A minibinder against an IS110 family transposase

The surface this binder covered lies on an IS110 family transposase from Methanothrix sp., in a sequence that may be a single domain of the protein. It is made of helices and their neighboring loops, with valines and leucines set among polar and charged side chains. Every structure here was computed and every binding outcome inferred from those models, with nothing measured.

Target: MKRQENKACGADIHKRFLMACILSRDGSKVLNRFDMTVEGVLCFASWLKDNNCKKVAVESTGNYWHLVYQVLDDEFEFILGNAFKTRRHSGAKTDKRDAEWLAELCLNNQIEPLNDSS

Starting binder: NEEEERLEEIYIELKAEFIERLKRGDPAATKEARRLFKEMDEVFFKYEDTNDEELLELIKRIAKELRRLFSQ

The 72-residue starting binder had no convincing modelled position on the target. A script chose the mutations, and each design was made from and compared with the best one so far, which I call the reference.

Swapped into the starting binder, D41E boosted predicted binding. The binder now settled into place, with E41 on its second helix resting against target T37 and hydrogen bonding to the backbone of target V38. Glutamate is one carbon longer than aspartate, which probably let the same acidic group reach that backbone. This design became the reference.

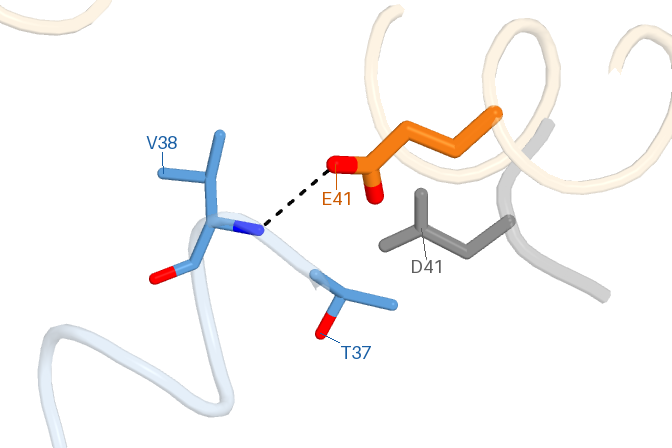
D41E beside target T37 and V38, with the old side chain in gray, the new one in orange and target residues in blue. Here and below, any dashes link polar atoms that lie close in one sampled model; the description keeps to bonds found in a majority of the models.

The next design combined I10A, I19V and M40F, and its predicted hold was tighter. Binder positions 10 and 40 had no lasting target contact before or after. On the first helix, V19 lay against target V38, Q70 and V71, as isoleucine had. Nearby, binder K15 gained contact with target L67, binder K23 reached target D73, and the backbone of binder A16 hydrogen bonded to target Q70. The helix may have seated more closely, though no single mutation can take the credit. All three were kept.

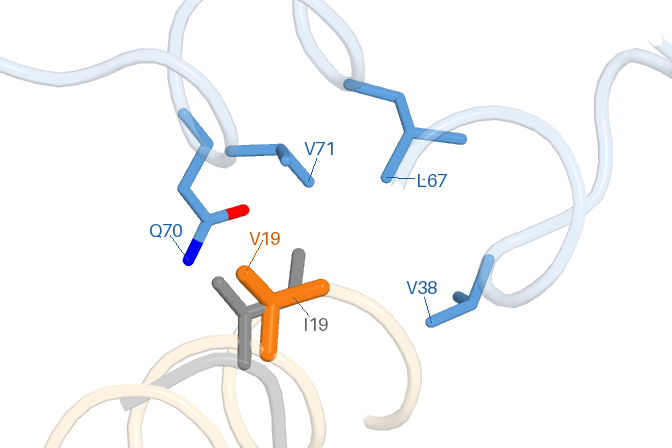
I19V with target V38, L67, Q70 and V71.

If I had to sum up the prediction for F45Y in a word, it'd be worse. On the second helix, phenylalanine had touched target R16 and T37. Tyrosine kept only R16, and binder K23 lost target D73. The added hydroxyl found no hydrogen bond in this model and may have nudged the ring aside. The reference stood.

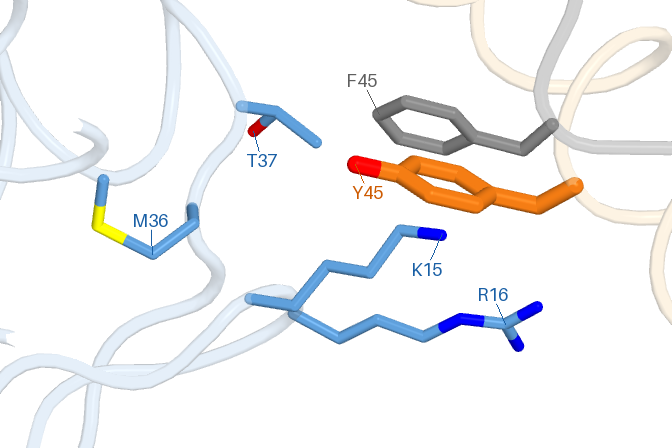
F45Y with target K15, R16, M36 and T37.

The predicted outcome of E20R was a loss. Glutamate on the first helix had hydrogen bonded to target Q70, whereas arginine only grazed it. Binder K23 gained a bond to the backbone of target V71, but apparently that did not compensate, and the mutation was dropped.

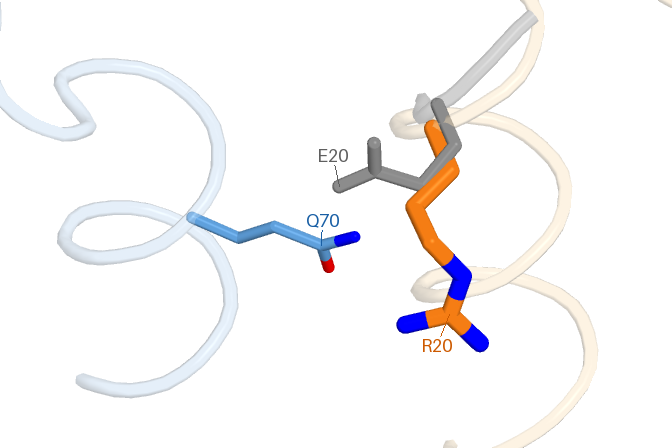
E20R beside target Q70.

Introduced together, L22I, R34K, E48K and D49E severely impaired predicted binding, leaving no reliable placement. Binder L22 had only brushed target V38 and L42, but the others had formed salt bridges: binder R34 with target E39, binder E48 with target K15 and R16, and binder D49 with target R16. E48K is the natural suspect, since it put a positive charge opposite a positive patch, but it was not tested alone. None was kept.

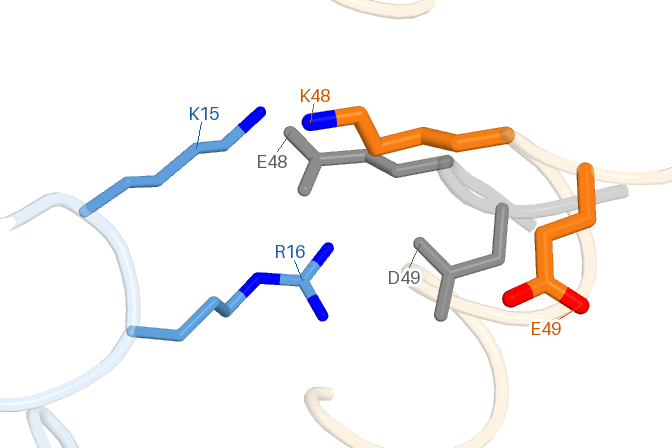
E48K and D49E near target K15 and R16, with the variant laid onto the reference's pose.

With E41R, the predicted hold was far looser, and the model could no longer place the binder with confidence. Glutamate had probably been accepting its hydrogen bond from the backbone NH of target V38, at the start of a helix. Arginine is a bulkier, positive donor and could not fill that role. E41 stayed.

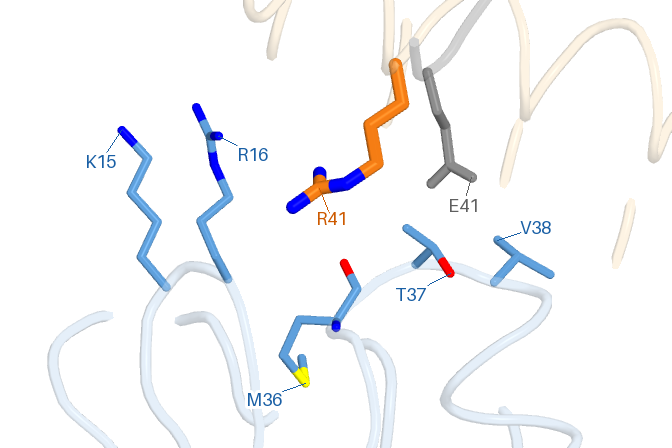
E41R with target K15, R16, M36, T37 and V38, with the variant laid onto the reference's pose.

For R21Y, my one-word summary of the prediction would be better. Neither residue at this first-helix position made steady contact with the target, and binder K23 lost its contact with target D73, so the contacts do not explain the gain. This design became the reference.

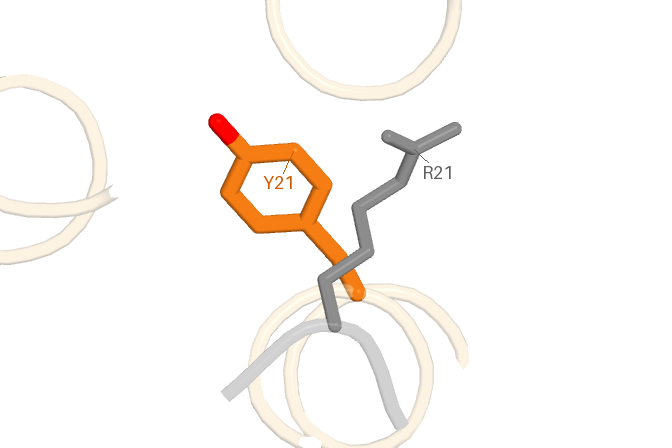
R21Y, with no target residue close enough to be drawn.

The outcome of Y11Q, L22N, R34P and F45M was a large predicted loss, with no dependable placement. Binder Y11 and L22 had touched the target only lightly. R34P, however, removed the salt bridge to target E39 and put a proline into the second helix, where it could distort the backbone. F45M took away the ring lying against target R16 and T37. Any of these could have contributed, and all were discarded.

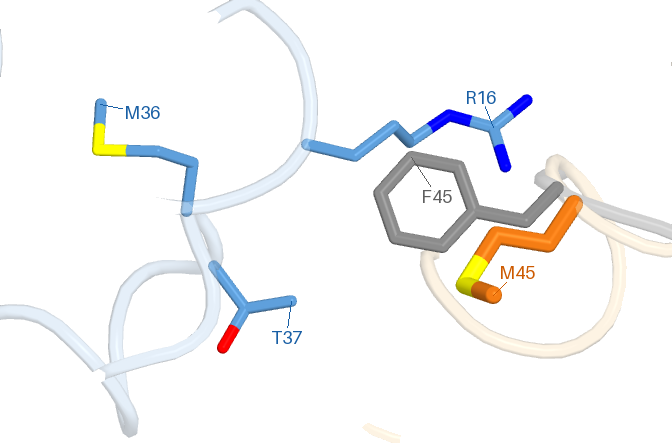
F45M near target R16, M36 and T37, with the variant laid onto the reference's pose.

Swapped into the reference, E8D, K15V, V19H and R34F sharply weakened predicted binding. Binder D8 improved on glutamate's light contacts, forming a salt bridge with target K15 and a hydrogen bond with target Y64, while binder V15 still touched target V38 and L67. But binder H19 bonded to the backbone of target Q70 and gave up target V38, and binder F34 traded the salt bridge with target E39 for contact with target L42.

Elsewhere, binder Y11 and I12 gained contacts, while binder E20 and K23 lost their bonds to target Q70 and binder F45 left target T37. The new contacts seem to have been worth less than those surrendered. The reference stood.

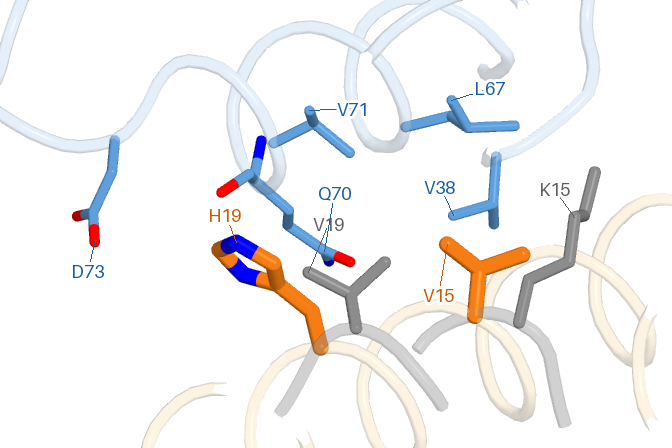
V19H and K15V with target V38, L67, Q70, V71 and D73.

F45Y was then tried on the reference carrying Y21, and the predicted hold was neither clearly tighter nor looser. Tyrosine again kept target R16 and lost target T37. The same local change had been costly earlier, so its effect seemed to depend on the rest of the binder. It was not adopted here.

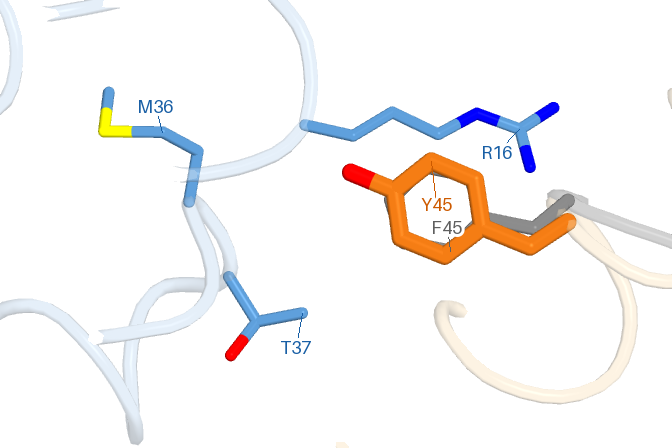
F45Y with target R16, M36 and T37.

In a word, the prediction for Y11K, E20K, F37V and E48D was worse. Binder position 11 swapped a glancing contact with target M36 for one with target K15. Binder V37 still touched target V38, and binder D48 preserved the salt bridges to target K15 and R16. Binder K20 lay against target Q70 without glutamate's hydrogen bond. Binder A16 also lost its bond to Q70, and binder V19 left target V38. These losses perhaps outweighed new contacts from binder I12 and K15, and the set was dropped.

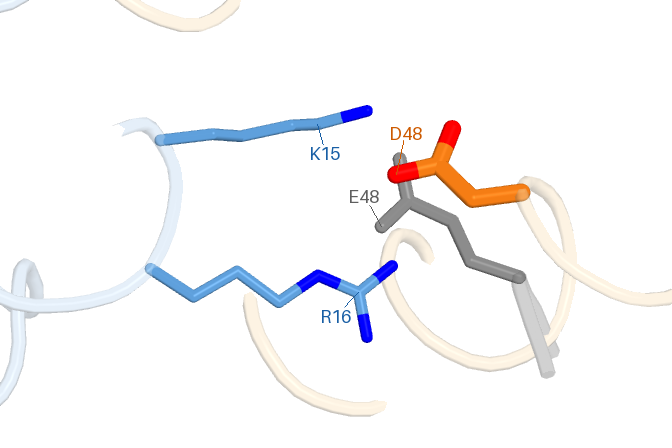
E48D with target K15 and R16.

The predicted outcome of A16I was a large loss. With alanine, the backbone of the first helix had hydrogen bonded to target Q70. Isoleucine replaced that bond with side-chain contact, and in this setting its branched bulk may have held Q70 away from the backbone. The reference was unchanged.

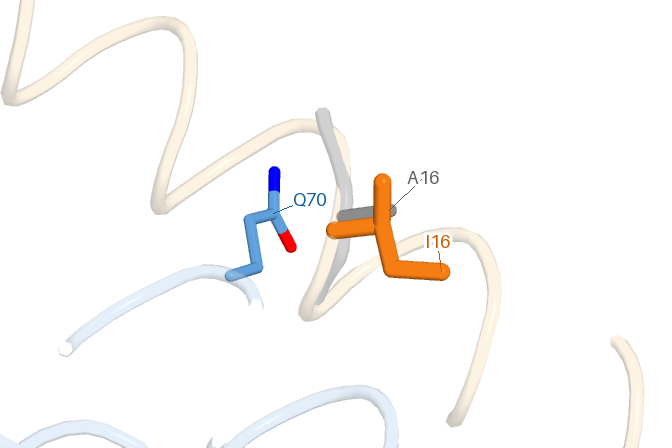
A16I beside target Q70.

Made together, Y11M, A16I, A28K and F45Y boosted predicted binding. Binder M11 and K28 had no lasting target contact. Binder I16 now lay against target H66 as well as Q70, and binder Y45 kept target R16 and T37 while hydrogen bonding to the backbone of target M36. Binder K15 also bonded to that backbone, and binder E8 and I12 gained contact with target Y64 and N63, respectively.

Neither A16I nor F45Y had helped alone, so the combination may have allowed a slightly different seating that suited them. Which mutation enabled it is unknown. All four entered the reference.

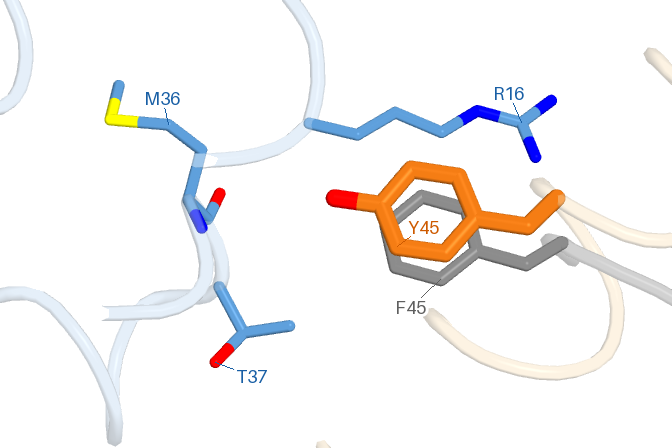
F45Y with target R16, M36 and T37.

With E8N, E20A, K23R and F37M, the predicted hold was about the same. Binder N8 hydrogen bonded to target K15 instead of Y64. Binder E20 had by now only skimmed target Q70, so alanine probably cost little. Binder R23 added a bond to the backbone of target V71 but touched target D73 without lysine's salt bridge, and binder M37 stayed against target V38. Binder I16 gained target L67 as binder V19 lost target V38. The trades seemed to cancel, and the reference stood.

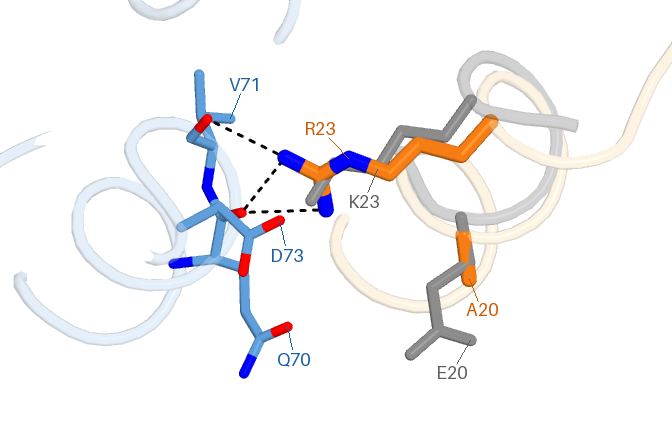
K23R and E20A with target Q70, V71 and D73.

Summed up briefly, the prediction for F18N was far worse. Phenylalanine on the first helix had rested against target V38, which the smaller, polar asparagine hardly reached. That probably left the valine poorly covered, and the mutation was dropped.

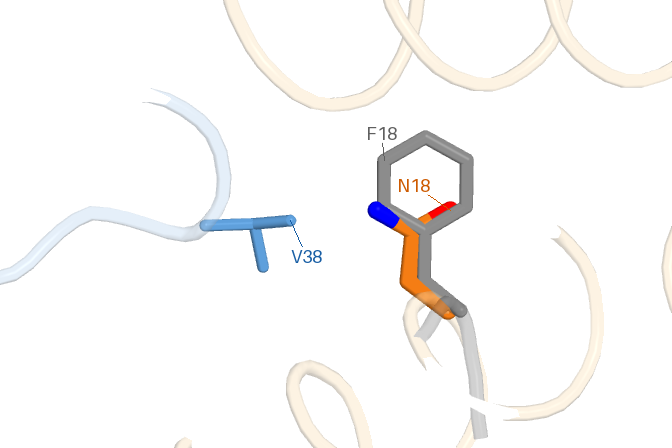
F18N beside target V38.

The outcome of F18E was also a large predicted loss, this time with no trustworthy placement. A charged group is a poor partner for the hydrocarbon side chain of target V38. Together with the asparagine result, this suggested that the position needed nonpolar bulk. F18 stayed.

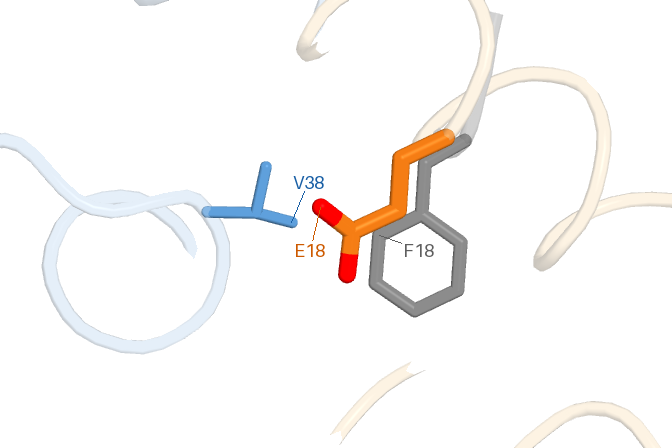
F18E beside target V38.

Swapped into the reference, E41K severely impaired predicted binding, and the binder had no settled position. Like arginine, lysine cannot accept a hydrogen bond from the backbone of target V38. With aspartate also falling short, the site appeared to need both glutamate's acidic group and its reach. E41 was retained.

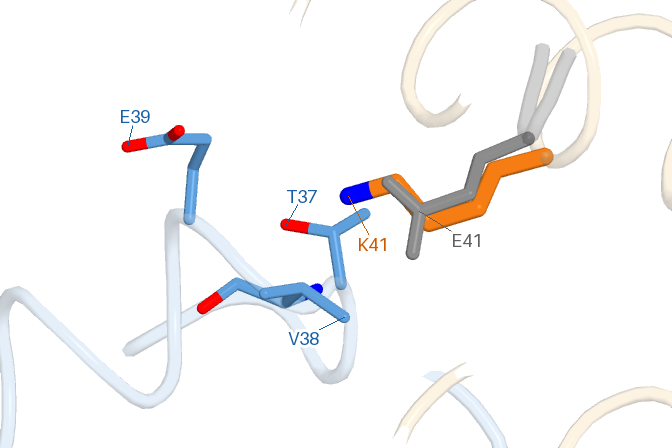
E41K near target T37, V38 and E39, with the variant laid onto the reference's pose.

The best design overall carried I10A, Y11M, A16I, I19V, R21Y, A28K, M40F, D41E and F45Y. It had a confidently modelled interface and far better predicted binding than the start.

Final binder: NEEEERLEEAMIELKIEFVEYLKRGDPKATKEARRLFKEFEEVFYKYEDTNDEELLELIKRIAKELRRLFSQ

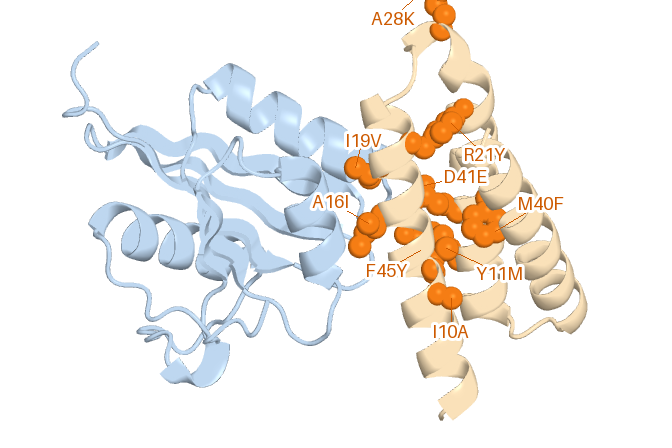
The final complex, with the target in pale blue, the binder in pale orange and side chains that differ from the start as orange spheres.

The predictions favor a binder built around target V38, with glutamate at binder position 41 bonding to its backbone and a large nonpolar residue at 18 covering its side chain. Binder K15, V19 and F37 completed that cover, with K15 also reaching target L67 and V19 reaching target Q70 and V71. Binder E8 and I12 extended the interface to target Y64 and N63.

Around this center, the models favor complementary charges, though the evidence came from combined mutations: acids at binder 48 and 49 for the patch formed by target K15 and R16, arginine at 34 for target E39, and a basic residue at 23 near target D73. Position 45 suited an aromatic ring against target R16 and T37, but tyrosine there and isoleucine at 16 appeared in an improved design only together and alongside other mutations. The predictions argue against aspartate or a positive charge at 41, polar residues at 18, arginine at 20 where glutamate bonds to target Q70, and, more tentatively, lysine at 48 or proline at 34.